The target was a ribosomal protein L7/L12 C-terminal domain-containing protein from Sphingobacteriaceae, possibly a single domain of it, and the binder was a nanobody. All structures and binding effects described here were computed, and none was measured.

Target sequence: MKKIRFTGWKKGVNKIEFIQLLHHNAGISLKEAKQIKDRIVDGEIVEINAKKEAAEYIINQSSNCGFQGEMIEE

Starting design: QVQLVESGGGLVQSGDSLRLSCTASGRTSGILAIGWYRQAPGKRRELVADIWSTGSTYYADSVKGRFTISRDNTKDTVYLQMNSLKPEDTAVYYCNAFDIEEDEEYWGKGTQVTVSS

In silico complex, binder last:
Amino acid sequence: MKKIRFTGWKKGVNKIEFIQLLHHNAGISLKEAKQIKDRIVDGEIVEINAKKEAAEYIINQSSNCGFQGEMIEE
Amino acid sequence: QVQLVESGGGLVQSGDSLRLSCTASGRTSGILAIGWYRQAPGKRRELVADIWSTGSTYYADSVKGRFTISRDNTKDTVYLQMNSLKPEDTAVYYCNAFDIEEDEEYWGKGTQVTVSS
């Protein structure tokens, strides 16, 4: 498992696409994914766990959705 | 506020096809996605496929190329077409919906699918 830290977001982003990205690739419920999106949008730094390959995909695709994420080592 | 009713489960042989239906009723305007989970005895529940209000679909790797999810918006019904069924597809299949406006998940009661060799 790897940890992803989300540090920000841009206005005009596709928030639904981000929720979908988390739901399908981080193995979390839609409700959890939506809550994570809300916290980031509200200005929180949020961390989630994912398997290494999923984490790399999430970070890459979250940038395309307008969400800033980085992999961090435990 | 939303009820989900599954149908179409049953006992089939390996290689057969089966079509599951999930009909949503109640206030469905906020539903972001409808999907199918399955749970085999002794295993955790897993996402099989879902379809989003945008039309986007997702399939678990174990079912790609064999299962197809679709929806009939005129009936608030989502279908899971299951082709080339295998014994490892044996599970209770649950319909799930998420209402993004109410922040609520809904689950059906499940329908049993049994695939014999």

Numbering runs sequentially along each chain, with no antibody scheme. The starting design sat on a mostly helical surface. Its CDR2 residues Asp50, Trp52, Ser56 and Tyr58 gathered around the target's Gln20, His23 and His24, with Trp52 also reaching Ile16, Ile19 and Leu30. Framework Leu47 lay against the target's His23, and CDR1 Leu32 against its Ile16. From CDR3, Phe98 covered the target's Leu30, Lys31 and Lys34, while Ile100 and Asp103 also met Lys34.

Each step was compared with the incumbent, the best design up to that point.

## Step 1: Asp50

The opening substitution put glutamate in place of the binder's Asp50, which hydrogen-bonded to the target's His23 and His24 and packed against His24. I'd call it a predicted winner for binding, and it became the incumbent.

Glu50 kept its hydrogen bonds to both histidines and shifted its packing to His23. The longer side chain may have reached them more comfortably, though elsewhere the binder lost contacts from Leu32 to Ile16, Trp52 to Ile19 and Ser56 to Gln20.

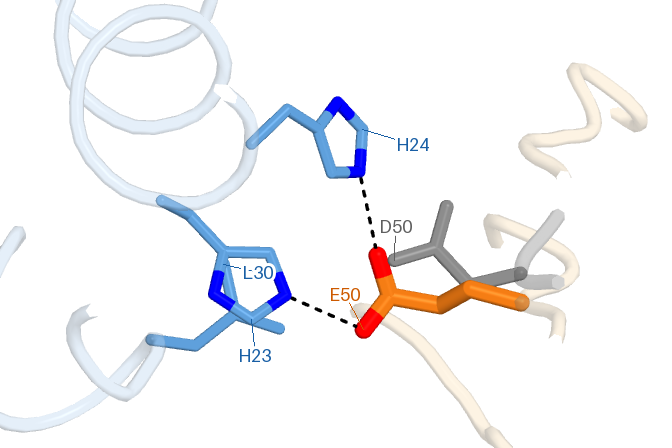
Glutamate (orange) in place of Asp50 (gray), with the target's His23, His24 and Leu30 in blue. Only one of the repeated predictions is pictured each time, with dashes for its possible hydrogen bonds; the text goes by what most predictions agree on, which may be fewer bonds.

## Step 2: Glu105

Tyrosine went in place of CDR3 Glu105, which only grazed the target's Ser29 and Lys31. With this substitution, the binder was predicted to grip far more loosely than the incumbent.

Yet Tyr105 packed against Ser29, Leu30 and Lys31 and hydrogen-bonded to the backbone of the latter two, and the lost Trp52 and Ser56 contacts returned. These gains did not explain the result; removing a negative charge near Lys31 may have mattered more.

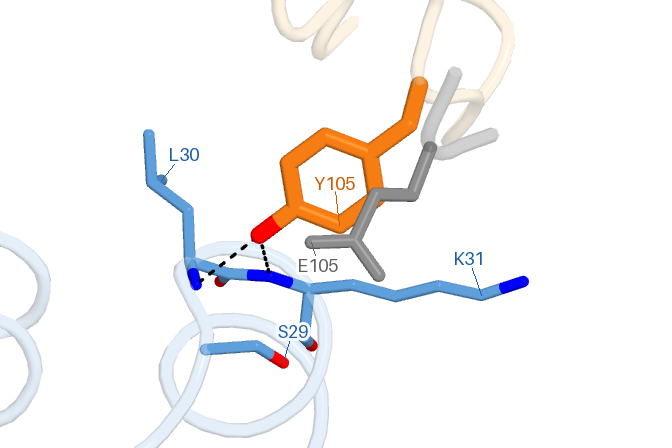
Tyrosine in place of Glu105, with the target's Ser29, Leu30 and Lys31.

## Step 3: Phe98

Leucine was tried in place of the binder's Phe98, whose ring rested on the target's Leu30, Lys31 and Lys34. The variant was one to drop, with far worse predicted binding.

It could not be placed reliably on the target. Leucine is hydrophobic too, but probably lacked the broad face needed to span Leu30 and the hydrocarbon stems of the lysines.

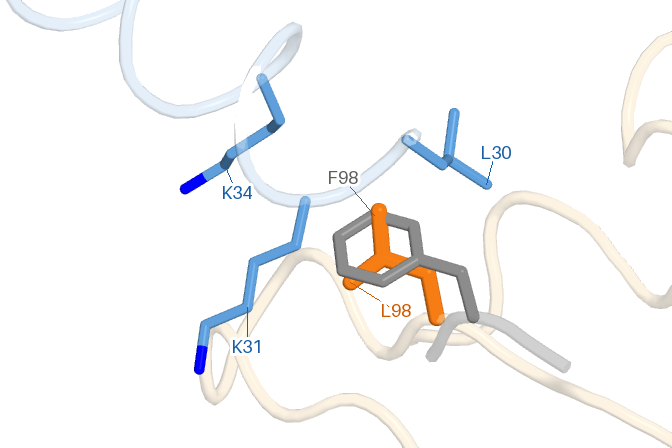
Leucine in place of Phe98, with the target's Leu30, Lys31 and Lys34.

## Step 4: Phe98

Next came histidine in place of Phe98, on the same target patch of Leu30, Lys31 and Lys34. The prediction was that it strongly disfavored complex formation.

No dependable binding arrangement emerged. Histidine retained a flat aromatic ring, but a smaller, more polar one, presumably a poor cover for a greasy surface.

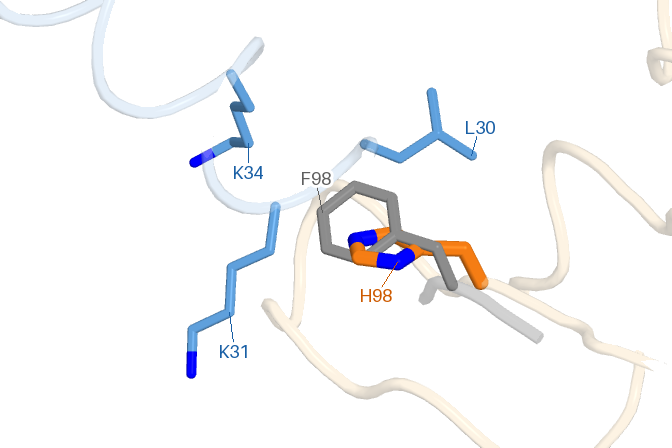
Histidine in place of Phe98, near the target's Leu30, Lys31 and Lys34.

## Step 5: Tyr58

Aspartate went in place of CDR2 Tyr58, which lay against the target's His24. I'd rate it a heavy loser for predicted binding.

The complex was too uncertain to read contacts from. A short carboxylate could hardly have reproduced the broad contact that a tyrosine ring offers a histidine.

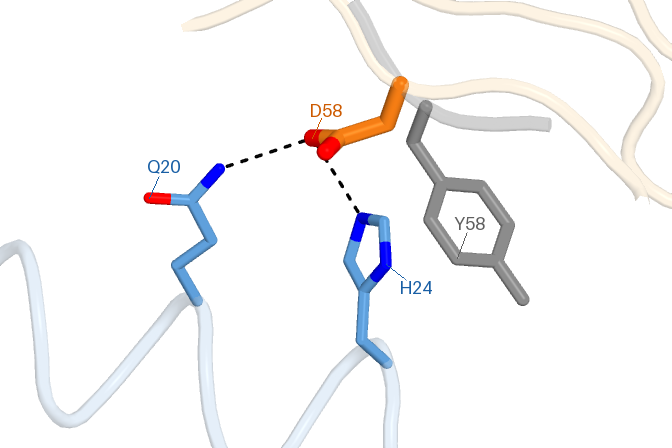
Aspartate in place of Tyr58, with the target's Gln20 and His24.

## Step 6: Phe98 and Asp103

This step paired leucine in place of Phe98 with tyrosine in place of Asp103. The phenylalanine had covered the target's Leu30, Lys31 and Lys34, and the aspartate had packed against Lys34 and formed a salt bridge with it. Once both were made, the expected grip was far looser than the incumbent's.

The binder's position was unresolved. Leu98 alone had done as much, so the tyrosine's effect was unknown, except that it brought no rescue.

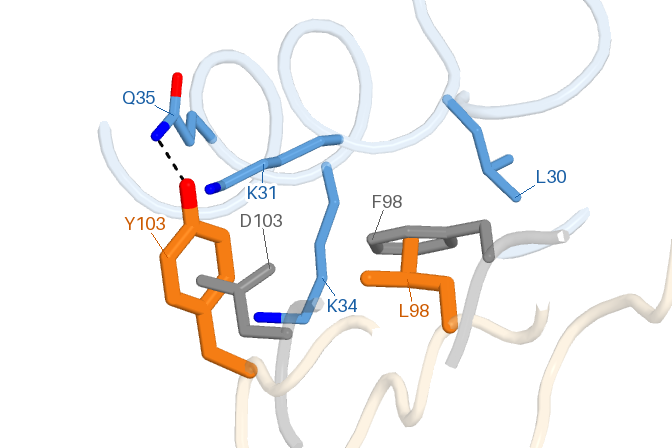
Leucine in place of Phe98 and tyrosine in place of Asp103, with the target's Leu30, Lys31, Lys34 and Gln35.

## Step 7: Phe98

Glutamate in place of Phe98 brought an acid to where the ring had met the target's Leu30, Lys31 and Lys34. This variant was a drop, computed to bind far worse.

It had no trustworthy pose. Although lysines can attract a carboxylate, the position apparently needed nonpolar contact more than an opposite charge.

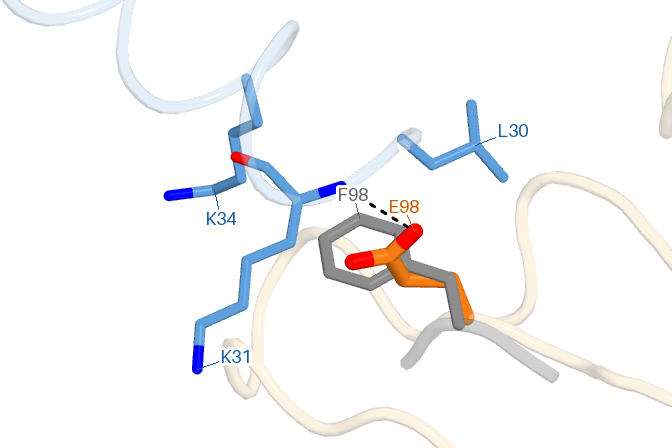
Glutamate in place of Phe98, beside the target's Leu30, Lys31 and Lys34.

## Step 8: Tyr58

Isoleucine was put in place of Tyr58, the binder's ring against the target's His24. It likely disfavored complex formation, and by a wide predicted margin.

The docking was again uncertain, suggesting that hydrophobic character alone could not stand in for tyrosine's shape and reach.

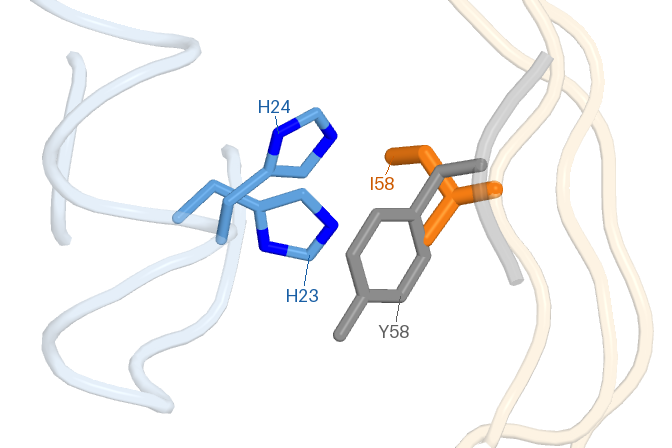
Isoleucine in place of Tyr58, with the target's His23 and His24.

## Step 9: Trp52

Valine went in place of CDR2 Trp52, which in the incumbent touched the target's Gln20, His24 and Leu30. I'd call it a loser for modelled binding, plainly so, though less severely than the substitutions at Phe98 and Tyr58.

Val52 reached only Gln20. The large indole had bridged the histidine side of the site and Leu30, and valine was probably too short for that job.

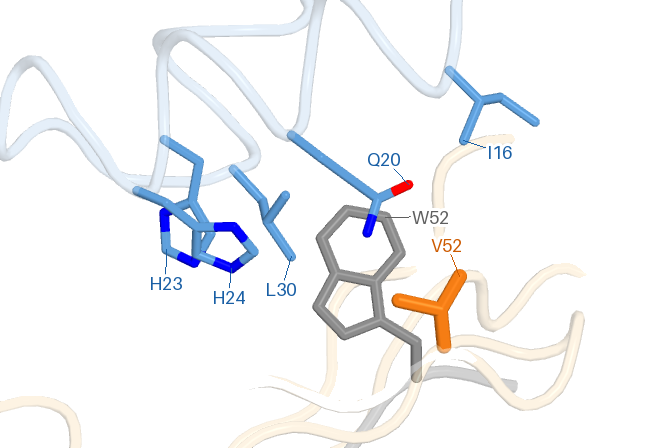
Valine in place of Trp52, with the target's Ile16, Gln20, His23, His24 and Leu30.

## Step 10: Thr57 and Ile100

Leucine in place of Thr57 was combined with glutamate in place of Ile100. The threonine had no steady contact with the target, while the isoleucine packed against its Lys34. With both made, the binder was predicted to grip more tightly than the incumbent, and both were carried forward.

Leu57 likewise made no lasting contact, Glu100 only brushed Lys34, and the binder's Thr54 gained packing against the target's Ile16. An acid near Lys34 or a small shift in CDR2 might have helped, but neither substitution was tested alone, so neither could take the credit.

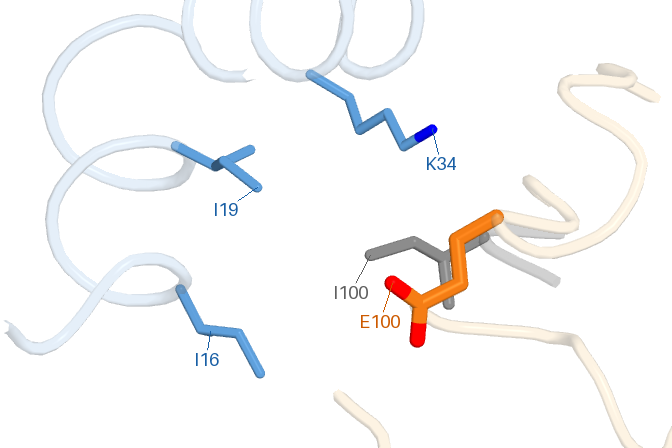
Glutamate in place of Ile100, with the target's Ile16, Ile19 and Lys34.

## Step 11: Tyr58

Glycine in place of Tyr58 removed the side chain that rested on the target's His24. The variant was another to drop, its predicted binding far worse.

No convincing complex was found. Glycine left nothing to cover His24 and may also have loosened the binder's backbone.

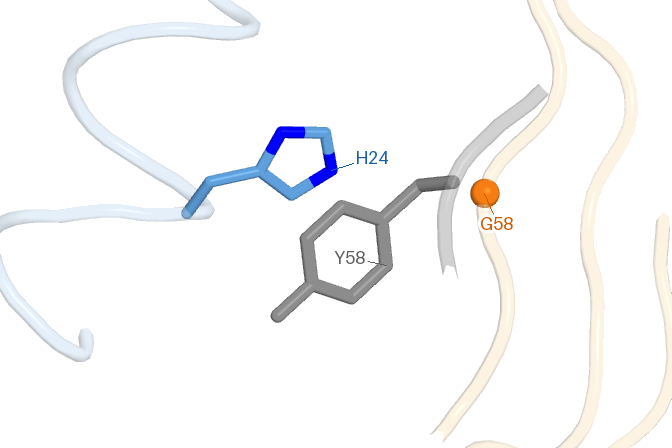
Glycine in place of Tyr58, with the target's His24.

## Step 12: Ser56

Aspartate went in place of CDR2 Ser56, by then only in faint contact with the target's Gln20. The substitution was predicted to favor complex formation, and the variant became the incumbent.

Asp56 hydrogen-bonded to Gln20, restoring a link lost in the first step. A carboxylate reaches farther than a serine hydroxyl and readily accepts a hydrogen bond from an amide, which plausibly explained the gain.

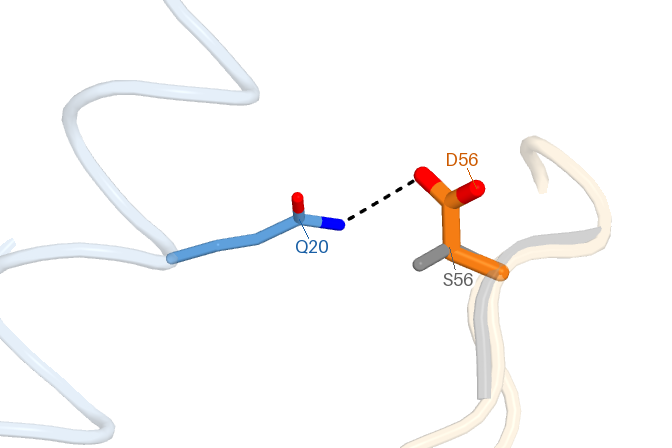
Aspartate in place of Ser56, with the target's Gln20.

## Step 13: Tyr58 and Asp103

Asparagine in place of Tyr58 came with lysine in place of Asp103. The tyrosine had lain against the target's His24; the aspartate had packed and paired with its Lys34 while sitting near the like-charged Asp38. I'd call the pair a big loser for predicted binding.

The pose was indeterminate. Losing the ring or setting a positive charge beside Lys34 could each have hurt, and their effects could not be separated.

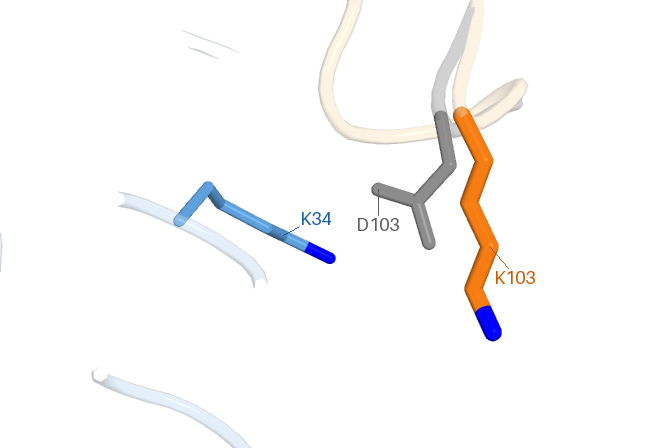
Lysine in place of Asp103, with the target's Lys34, the variant laid onto the earlier design's pose.

## Step 14: Asp56

Asparagine was tried in place of the binder's Asp56, which hydrogen-bonded to the target's Gln20. After this substitution, the modelled grip was looser than the incumbent's.

Asn56 made only marginal contact with Gln20, much as serine had. Since asparagine is about the size of aspartate, the charged acceptor seemed to matter more than length.

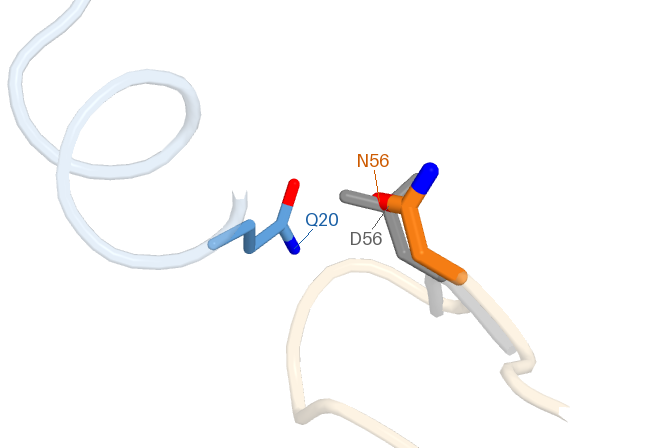
Asparagine in place of Asp56, with the target's Gln20.

## Step 15: Leu32

Tyrosine went in place of CDR1 Leu32, which just skimmed the target's Ile16 and Leu30. The variant was a drop, expected to bind far worse.

Tyr32 packed against Ile16. In CDR3, Glu100 gained packing against the target's Lys34, while Asp103 lost its own and was no longer close to Asp38. The bulkier ring may have nudged the binder out of position, but these mixed changes did not explain so large a loss.

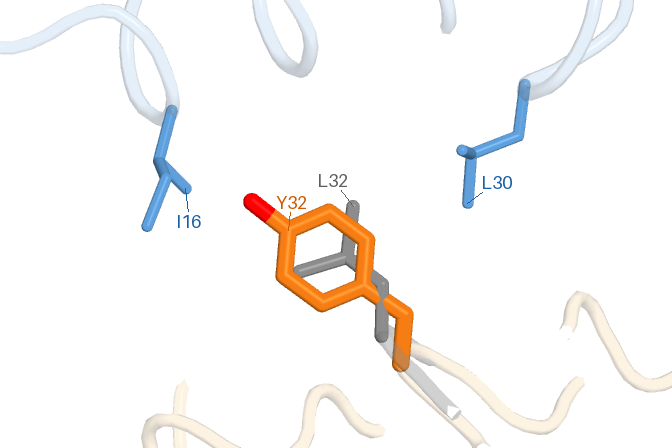
Tyrosine in place of Leu32, with the target's Ile16 and Leu30.

## Step 16: Ala33 and Phe98

Leucine was put in place of both Ala33, which lightly touched the target's Leu30, and Phe98, which covered Leu30, Lys31 and Lys34. By prediction, the combination strongly disfavored complex formation.

No reliable pose resulted. Extra bulk in CDR1 evidently did not make up for the missing ring, and the effect of Leu33 alone remained unknown.

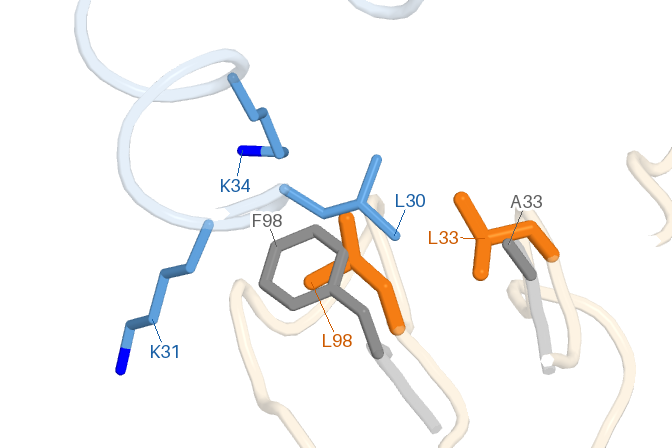
Leucine in place of both Ala33 and Phe98, with the target's Leu30, Lys31 and Lys34.

## Step 17: Phe98

Isoleucine went in place of Phe98, over the target's Leu30, Lys31 and Lys34. I'd judge it a loser by a long way for predicted binding.

Here contacts could be read: Ile98 held Leu30 and Lys31 but missed Lys34, and the binder's Asp103 also stopped packing against that lysine. This suggested that the phenyl ring both spanned the patch and helped seat Lys34.

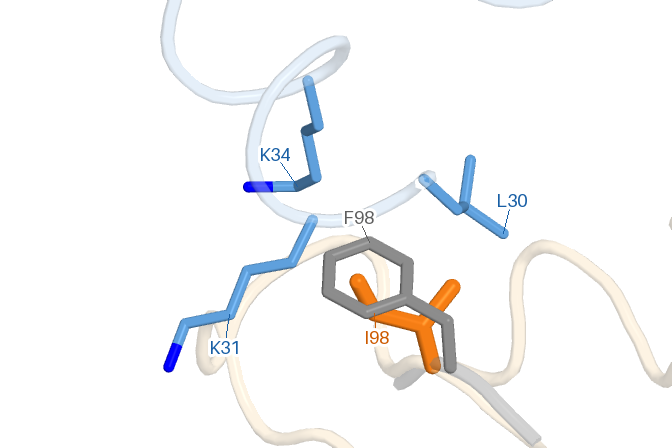
Isoleucine in place of Phe98, with the target's Leu30, Lys31 and Lys34.

## Step 18: Asp103

Tryptophan was tried in place of the binder's Asp103, which packed against and salt-bridged the target's Lys34, close to its Asp38. With it in place, the binder was predicted to hold on far more loosely than the incumbent.

Trp103 packed against Lys34 and Gln35 but could form no salt bridge. That charge pair was apparently worth more than added surface and relief from the nearby Asp38.

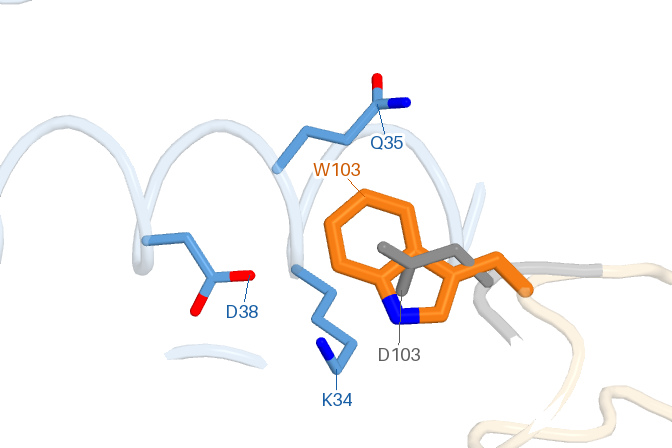
Tryptophan in place of Asp103, with the target's Lys34, Gln35 and Asp38.

## Step 19: Tyr58

Glutamine went in place of Tyr58, the binder's packing partner for the target's His24. The variant was one to drop, with far worse computed binding.

Its placement was uncertain, as with every replacement here. A flexible amide presumably could not supply the ring's broad, rigid surface.

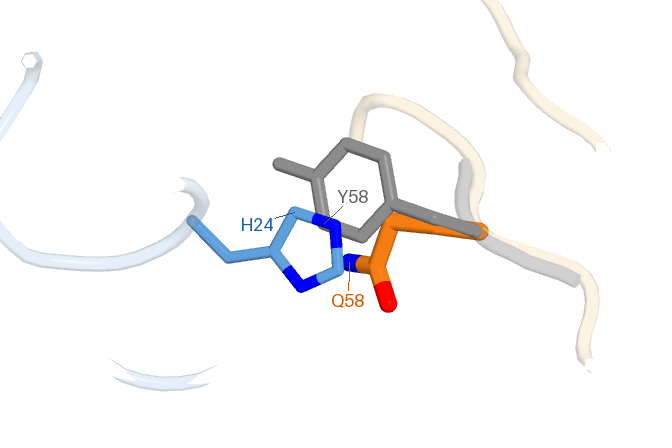
Glutamine in place of Tyr58, with the target's His24.

## The resulting design

The best design overall came from step 12, carrying glutamate in place of Asp50, aspartate in place of Ser56, leucine in place of Thr57 and glutamate in place of Ile100. It was predicted to bind far better than the start, and its interface was modelled with confidence.

Final design: QVQLVESGGGLVQSGDSLRLSCTASGRTSGILAIGWYRQAPGKRRELVAEIWSTGDLYYADSVKGRFTISRDNTKDTVYLQMNSLKPEDTAVYYCNAFDEEEDEEYWGKGTQVTVSS

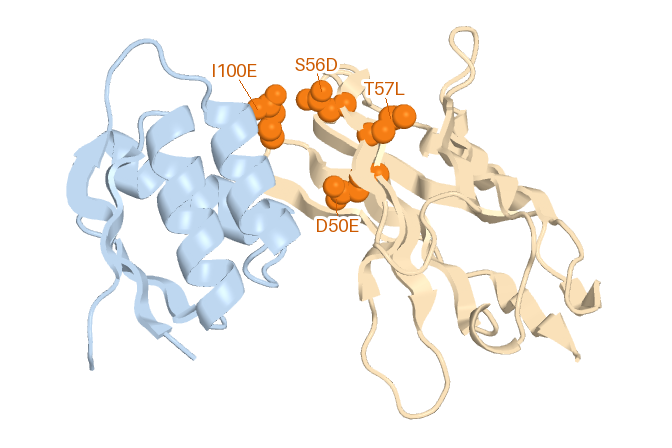
The whole final complex, target pale blue and binder pale orange, with side chains that differ from the start as orange spheres.

## What this target wants

The predictions favored large aromatic side chains at the heart of the binder's interface: Phe98 across the target's Leu30, Lys31 and Lys34, Tyr58 against His24, and Trp52 spanning Ile16, Gln20, His24 and Leu30. Every replacement tried at these positions was smaller and lowered predicted binding, though phenylalanine, tyrosine and tryptophan were never exchanged for one another.

Around those rings, the predictions favored acids with specific partners: Glu50 for the target's His23 and His24, Asp56 for Gln20, and Asp103 for Lys34. The binder's Leu47 and Thr54 added packing against His23 and Ile16 but were never varied, and Leu57 and Glu100 were supported only as a pair.

The changes to avoid, on these predictions, were shrinking the rings, trading one for an acid, neutralizing Asp56 or Asp103, and putting tyrosine at binder position 32 or 105, where closer packing came with far weaker modelled binding.